# Mutations in an antibody Fv designed against an ArsR/SmtB transcription factor

## The target surface

The binder covered a mixed surface of helices, loops and strands on an ArsR/SmtB family transcription factor from Marinitoga. The binder was an antibody Fv, with heavy-chain (HC) and light-chain (LC) variable domains numbered sequentially along each chain.

Target sequence: MKNLLYKWGDIIFEKDVEKLANVFSVLGSPIRIKILSLLLERPYCVNHISKSLNISQPLASQHLKSLKENGFVICERDAQRIRYKISSEEFKEFLNKLISEIKKLEVIK

Starting design: VH: EVQLQQSGAELVKPGASVKLSCTASGFTITSYTMHWVKQRPEQGLEWIGRIYPGIGYTKYDPKFQGKATITADTSSNSAYLQLSSLTSEDTAVYYCSRLDPSVDVAYWGQGTLVTVSA VL: DIQMTQSPSSLSASLGGKVTITCKASQDVDDEVAWYQHKPGKGPRLLIHYADKLQPGIPSRFSGSGSGRDYSFSISNLEPEDIATYYCLQYFLGGTFGGGTKLEIK

The two are predicted to dock like this:
């Protein structure tokens, strides 16, 4: 029992640092931030995302693939339509907080 | 039980501004998109715009750019519609709504009558 | 902007009958079309979303269909409670209501 608790504590701390670094790597793209901000409202298809951000469909698809591979969005198929959504309510709440708090920051650079 | 409670009727003069409110209960507006809709008897329903209060995103129908301003106050769980430079064309009933098509249910406020009269 | 041309503007039909209302979008709206029922003194009531998906609690005599630019809405086995004005809404880009169809039952 004690050995599991010590190992558990060490493992959790390192995994949290790696998780945080991965989240910031995904968010280090203005296009991916814009895509995620749209998806906070509701699920959208690639065509809508492309038009809303004024980017090509291949570029939108490329960023959506990156978001999906990292677990930030999922696909929903509806007959012939594929719509992307935020992967969880927990991540949606995180994004809401992150974006709203960043708006309050007066970053010099 | 989700409810959207709108402010009372307004009688205003041309050229003035008015601010309508819509207070939500049964849900927190930060996680939903809130819409405003105009209804005139012969014009039917017109979509004005929307806000996602979680991050403050707004979008307007081009016909309402410069006429309408949509805001939200998350601490009071309320959305607002401000109409500026009022004319007789602005006389209508205004609805707030949670129109999320990805959700099984849409919710509407009771409507607010705005009358613009000299 | 996306225009929604709804027809007819009014209908009169018999109890137990069937009516069909159409909306044509000015461009492809990716099946993001909803149908609303609106009665005087009440807020609009969502019947159908994503062109053909019936809302919970709405009777199956209401139906929707269509794709691309062309969408249809039907009510079968008309009942007195169906007297209302009906609207399509595209929500693909912003939002646009159709002009409405006033249904009367003779």

The HC faced target L40 and E41, the neighboring loop at P43, and a helix running through K92, N96, I99 and K103. The LC faced target R42, the helical residues H48 and K51, and the strand residues D78, R81 and R83.

All structures and binding outcomes here were computed, and none was measured in an assay. Each design was compared with the parent sequence, meaning the best design up to that point.

## CDR-H2 at target L40 and E41

The first design carried HC R50->V, replacing an arginine that formed a salt bridge with target E41. In short, much weaker binding was predicted, and the parent sequence was kept. The complex could not be modelled reliably. Valine is short and uncharged, so it probably left the glutamate without a partner.

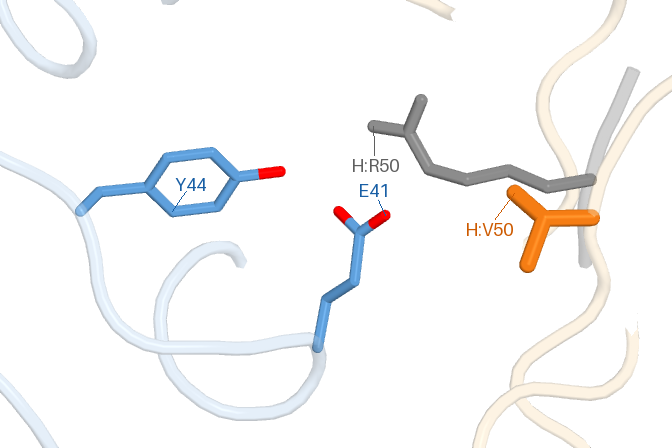
HC R50->V near target E41 and Y44, with the old side chain in gray, the new one in orange and target residues in blue. Throughout, dashed lines are the polar contacts of just the one model drawn; some don't hold up in repeat predictions, and the text doesn't count them.

HC I55->Y replaced an isoleucine that lay against target L40 and I99 and hydrogen-bonded through its backbone to K103. With this mutation, the binder was expected to underperform the parent sequence, and it was not retained. No dependable binding geometry emerged. The aromatic ring may have been too large for this hydrophobic patch.

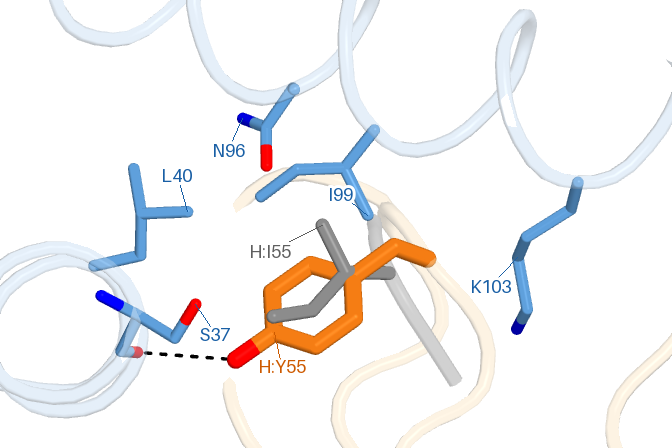
HC I55->Y with target S37, L40, N96, I99 and K103.

## Aromatic contacts of both chains

The next design combined HC T33->N, LC Y50->D and LC F92->L. HC T33 had grazed target E41, LC Y50 had rested on R83, and LC F92 had lain against H48 and K51, with a backbone hydrogen bond to H48. Predicted association was strongly disfavored relative to the parent sequence, and all three mutations were dropped. The binder's placement was uncertain. Losing two aromatic surfaces was a plausible cause, but the individual effects could not be separated.

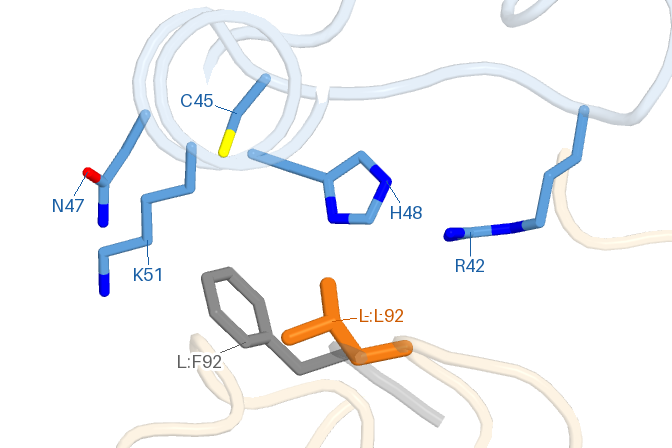
LC F92->L with target R42, C45, N47, H48 and K51.

HC Y52->S, LC Y91->W and LC L93->Y were introduced together. HC Y52 had sat against target L40, E41 and N96, hydrogen-bonding to N96 and the L40 backbone. LC Y91 had contacted R42 through packing and a backbone hydrogen bond, while LC L93 only brushed H48 and S52. The set made predicted binding much worse and was discarded. No credible complex was obtained. Serine could not have filled the tyrosine's space, and the larger LC residues may have added crowding.

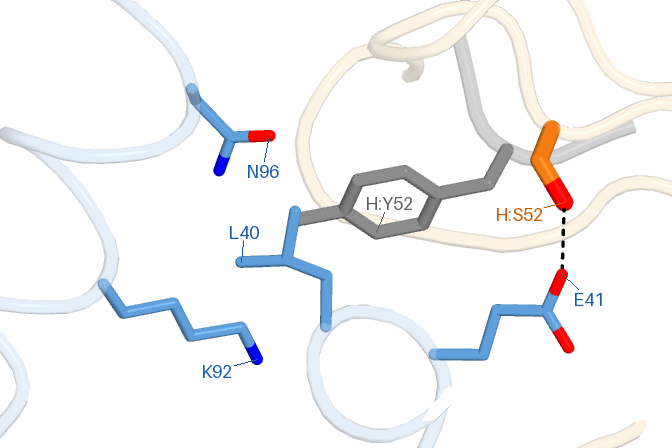
HC Y52->S with target L40, E41, K92 and N96.

## HC loops along the K92–K103 helix and P43

HC G54->T added a side chain where glycine had only lightly touched target N96 and S100. The prediction was weaker binding, so glycine stayed. The threonine lay against N96, but the added contact brought no benefit. A branched residue may have strained the loop or hindered its close approach to the helix.

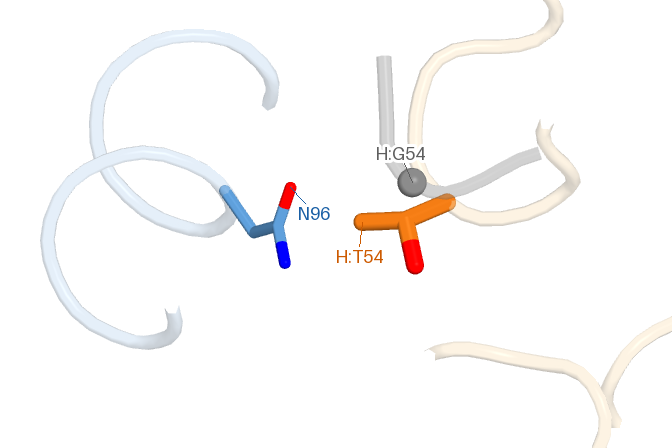
HC G54->T beside target N96.

Another design joined HC R50->K, HC G54->I and HC S102->D, at positions that had bridged to target E41, skimmed N96 and S100, and rested on P43, respectively. With these mutations, the binder was predicted to fall short of the parent sequence, which was kept. HC K50 preserved the salt bridge, HC D102 still met P43, and HC I54 contacted N96 and made a backbone hydrogen bond to K103. However, HC S31 lost its backbone hydrogen bond to target K92, HC Y52 its packing with N96, and HC I55 its packing with L40. Bulk at HC position 54 may have displaced these neighbors, although the other mutations could have contributed.

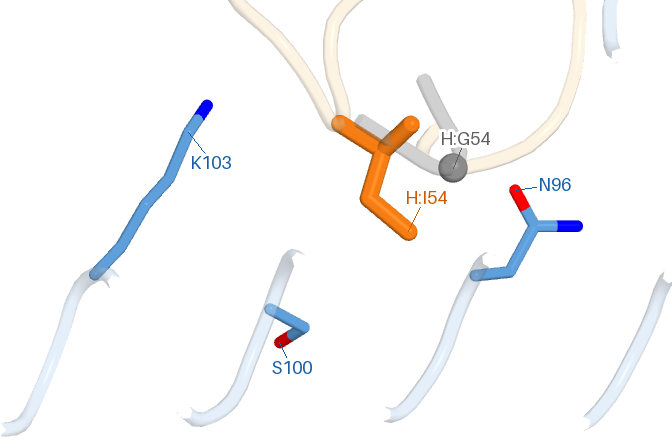
HC G54->I with target N96, S100 and K103.

HC P101->A altered a CDR-H3 proline that had marginal contact with target R42. Computed association was on par with the parent sequence, and the mutation was not adopted. The alanine brushed target E41, R42, P43 and K92, while HC S102 lost its contact with P43. The proline ring appeared dispensable in this background.

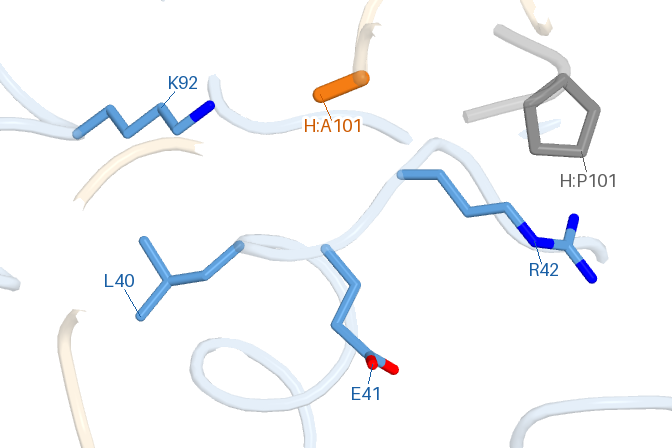
HC P101->A with target L40, E41, R42 and K92, the old binder laid onto the new pose.

HC G56->D placed an acid where glycine had just reached target K103. It made no appreciable difference to predicted binding and was set aside. The aspartate also only grazed K103 and formed no salt bridge. Elsewhere, HC S31 gained a hydrogen bond to target N96, HC T33 gained one to E41, and HC R50 settled against E41. Additional modelled contacts therefore did not guarantee a better design.

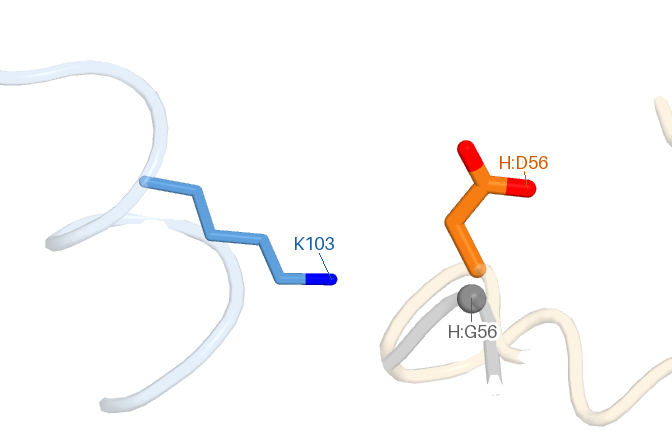
HC G56->D near target K103.

## The charged contacts and their neighbors

HC Y52->F, LC D31->K and LC E32->D were combined. HC Y52 had packed and hydrogen-bonded at target L40 and N96, LC D31 had formed a salt bridge with R81, and LC E32 had bridged to R42 and R83. The overall prediction was far weaker binding, and the parent sequence stood. The model did not settle on a trustworthy arrangement. The missing hydroxyl, a lysine facing an arginine and a shortened acid were all possible causes.

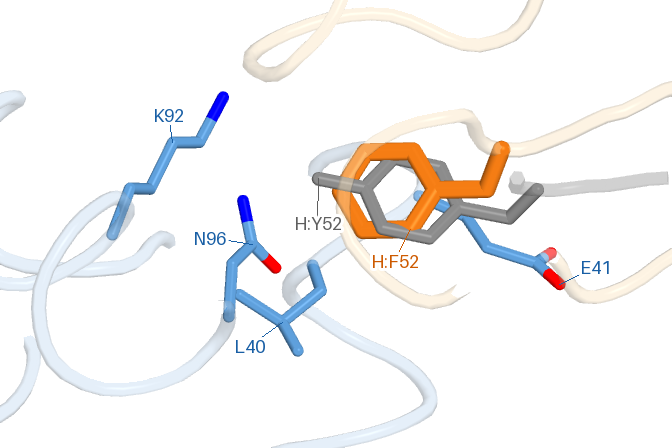
HC Y52->F with target L40, E41, K92 and N96.

The following design carried HC R50->Y, HC G54->Q and LC L93->E. The original arginine had paired with target E41, the glycine had skimmed N96 and S100, and the leucine had skimmed H48 and S52. With this set, the binder was expected to underperform the parent sequence by a wide margin, and it was rejected. Its position on the target was unresolved. Removing the charge at HC position 50 and enlarging position 54 both repeated unfavorable kinds of change, leaving the effect of the LC glutamate unknown.

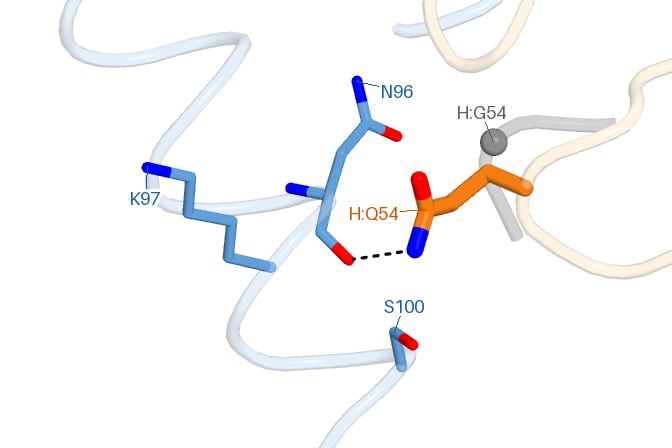
HC G54->Q with target N96, K97 and S100.

HC S102->N, LC D31->R and LC Y50->W changed residues that had contacted target P43, R81 and R83, respectively. Predicted association was disfavored relative to the parent sequence, and none was carried forward. No reliable contacts could be assigned. Replacing the aspartate's salt bridge with an arginine facing R81 could have caused repulsion, although that change was not tested alone.

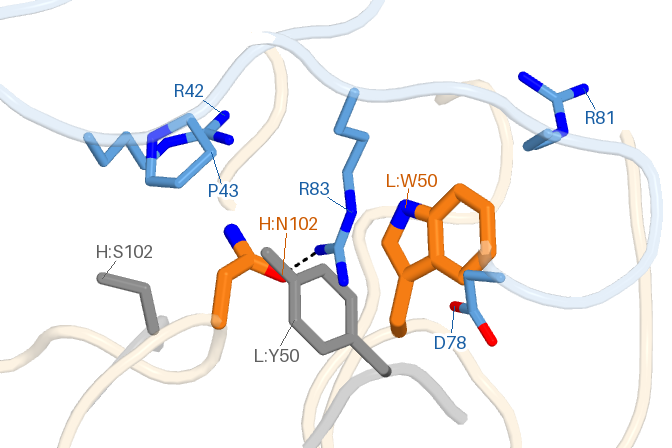
LC Y50->W and HC S102->N with target R42, P43, D78, R81 and R83.

## Polar side chains from target E41 to R83

HC S102->Q lengthened the residue resting on target P43. Predicted binding was essentially unchanged, so serine was kept. The glutamine reached both R42 and P43, while HC P101 gained contact with target R42 and LC D30 with C45. The position evidently had room for a longer polar side chain, but drew no clear benefit from it.

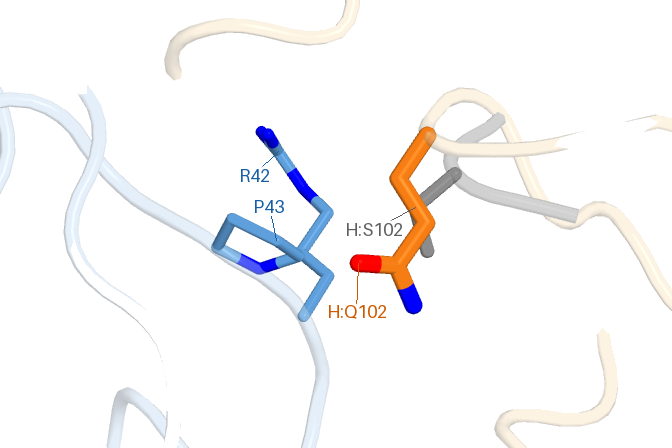
HC S102->Q with target R42 and P43.

HC T33->R put a long, positive side chain where threonine had lightly touched target E41. In brief, much weaker binding was predicted, and the mutation was dropped. A convincing complex did not form in the model. Although arginine complements glutamate in charge, this one may have lacked space, or been repelled by HC R50 and target R42.

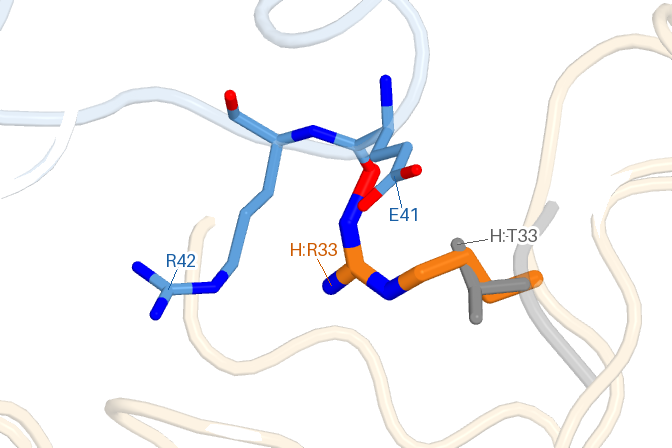
HC T33->R with target E41 and R42.

HC Y52->F was then tested alone, removing the hydroxyl from the tyrosine that lay against target L40, E41 and N96 and hydrogen-bonded to N96 and the L40 backbone. With phenylalanine, the binder was expected to fall far behind the parent sequence, and tyrosine was kept. The binding geometry was again uncertain. Because the ring remained, the result pointed to the hydroxyl's hydrogen bonding. This mutation could by itself have accounted for the outcome of the earlier combination containing it.

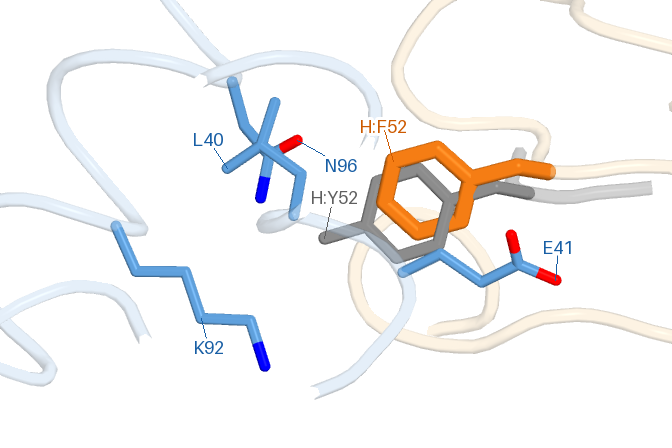
HC Y52->F as a single mutation, with target L40, E41, K92 and N96.

LC D30->Q neutralized an aspartate that formed a salt bridge with target R81 and a backbone hydrogen bond to R83. Computed association matched that of the parent sequence, which remained in place. The glutamine kept the backbone bond, lay against C45, N47 and R81, and hydrogen-bonded to N47 and R81. LC F92 also gained contact with target N47. These interactions may have offset the lost charge, particularly with LC D31 still available to R81.

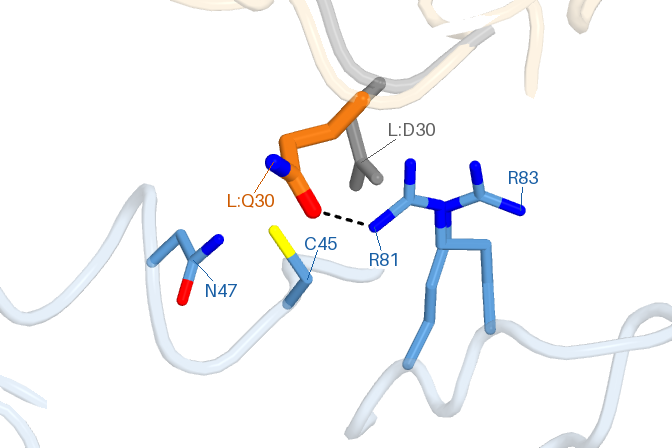
LC D30->Q with target C45, N47, R81 and R83.

## Loop positions in and behind the interface

HC T33->S, HC L99->T and LC V33->F were introduced together. HC T33 had grazed target E41, and the other two residues had no persistent target contact. The combination made predicted binding much better and became the parent sequence. HC S33 hydrogen-bonded to target E41, HC T99 lightly touched E41 and R42, and LC F33 remained out of contact.

Elsewhere, HC R50 settled against target E41, HC D104 gained a salt bridge with R42, and LC E32 gained a hydrogen bond to H48. HC S102 lost its contact with target P43, and LC Y91 its backbone hydrogen bond to R42. The smaller HC side chains may have let the loops fit more closely around E41 and R42, but no single mutation could be credited.

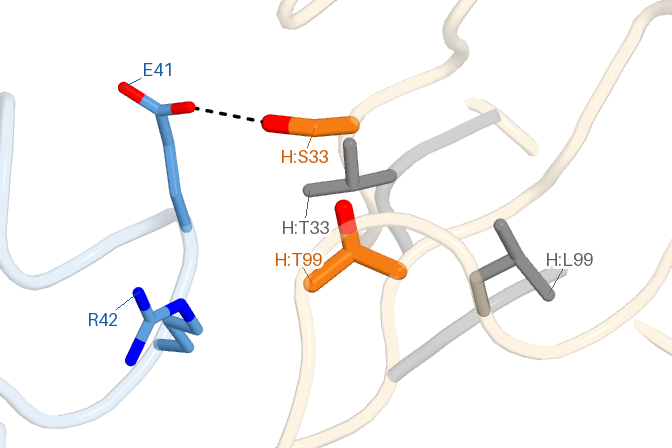
HC T33->S and HC L99->T with target E41 and R42.

HC I55->T was made in this new background, where the isoleucine contacted target S37, L40 and I99 and made a backbone hydrogen bond to K103. The prediction was stronger binding, and the design became the parent sequence. Threonine kept the I99 contact and the K103 bond but no longer lay against S37 or L40. The contacts alone did not explain the gain. Together with the tyrosine result, it suggested that a compact side chain suited this position.

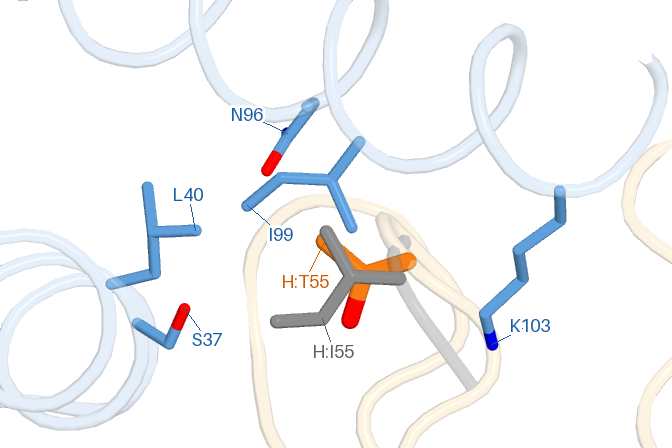
HC I55->T with target S37, L40, N96, I99 and K103.

LC G95->V changed a CDR-L3 glycine with no persistent target contact. With valine included, the binder was predicted to outbind the parent sequence, and the mutation was retained. The valine also stayed clear of the target, while HC G54 gained a backbone hydrogen bond to target S100. The effect was presumably indirect, perhaps through a stiffer loop or altered packing between the two chains.

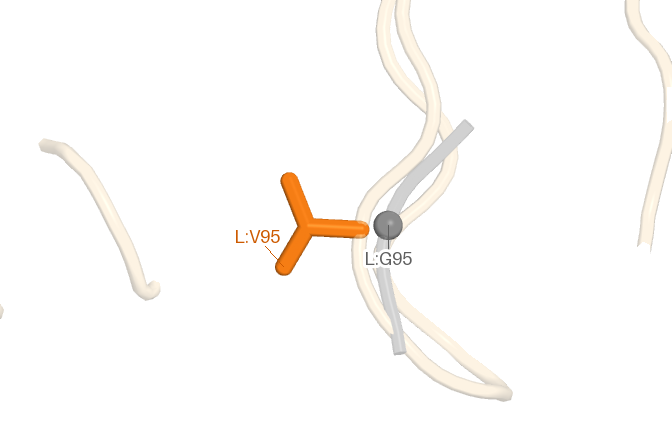
LC G95->V, with no target residue close enough to be drawn.

## The resulting complex

The best design carried HC T33->S, HC I55->T, HC L99->T, LC V33->F and LC G95->V. It was predicted to bind far better than the starting design, and its interface was modelled with confidence.

Final design: VH: EVQLQQSGAELVKPGASVKLSCTASGFTITSYSMHWVKQRPEQGLEWIGRIYPGTGYTKYDPKFQGKATITADTSSNSAYLQLSSLTSEDTAVYYCSRTDPSVDVAYWGQGTLVTVSA VL: DIQMTQSPSSLSASLGGKVTITCKASQDVDDEFAWYQHKPGKGPRLLIHYADKLQPGIPSRFSGSGSGRDYSFSISNLEPEDIATYYCLQYFLGVTFGGGTKLEIK

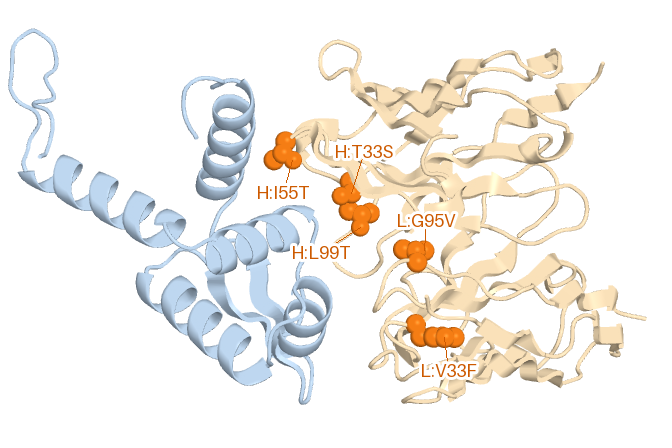
The whole final complex, with the target in pale blue, the binder in pale orange and side chains that differ from the start as orange spheres.

## What the target favored in a binder

The predictions favored complementary charges around target E41 and R42. In the best design, E41 met a long, positive side chain at HC R50 and a small hydroxyl at HC S33, while R42 met the acids HC D104 and LC E32 and the ring of LC Y91. Neutral replacements at HC position 50 and arginine at HC position 33 were disfavored.

Along the target's K92–K103 helix, the predictions favored tyrosine at HC position 52, with its hydroxyl intact and bonded to N96. Glycine at HC position 54 and a compact threonine at 55 accompanied backbone hydrogen bonds to S100 and K103. Every design that enlarged either of these two positions fared worse in the predictions.

On the LC side, the best model paired D30 and D31 with target R81, K53 with target D78, Y50 with target R83, and F92 with target N47, H48 and K51. LC position 30 tolerated glutamine. Positive charge at LC position 31 and replacement of the aromatic residues appeared only in disfavored combinations, so the case against them was less certain. Overall, the predictions favored preserving the central polar contacts, avoiding bulk beside them, and adjusting the supporting loop positions, even those that did not touch the target.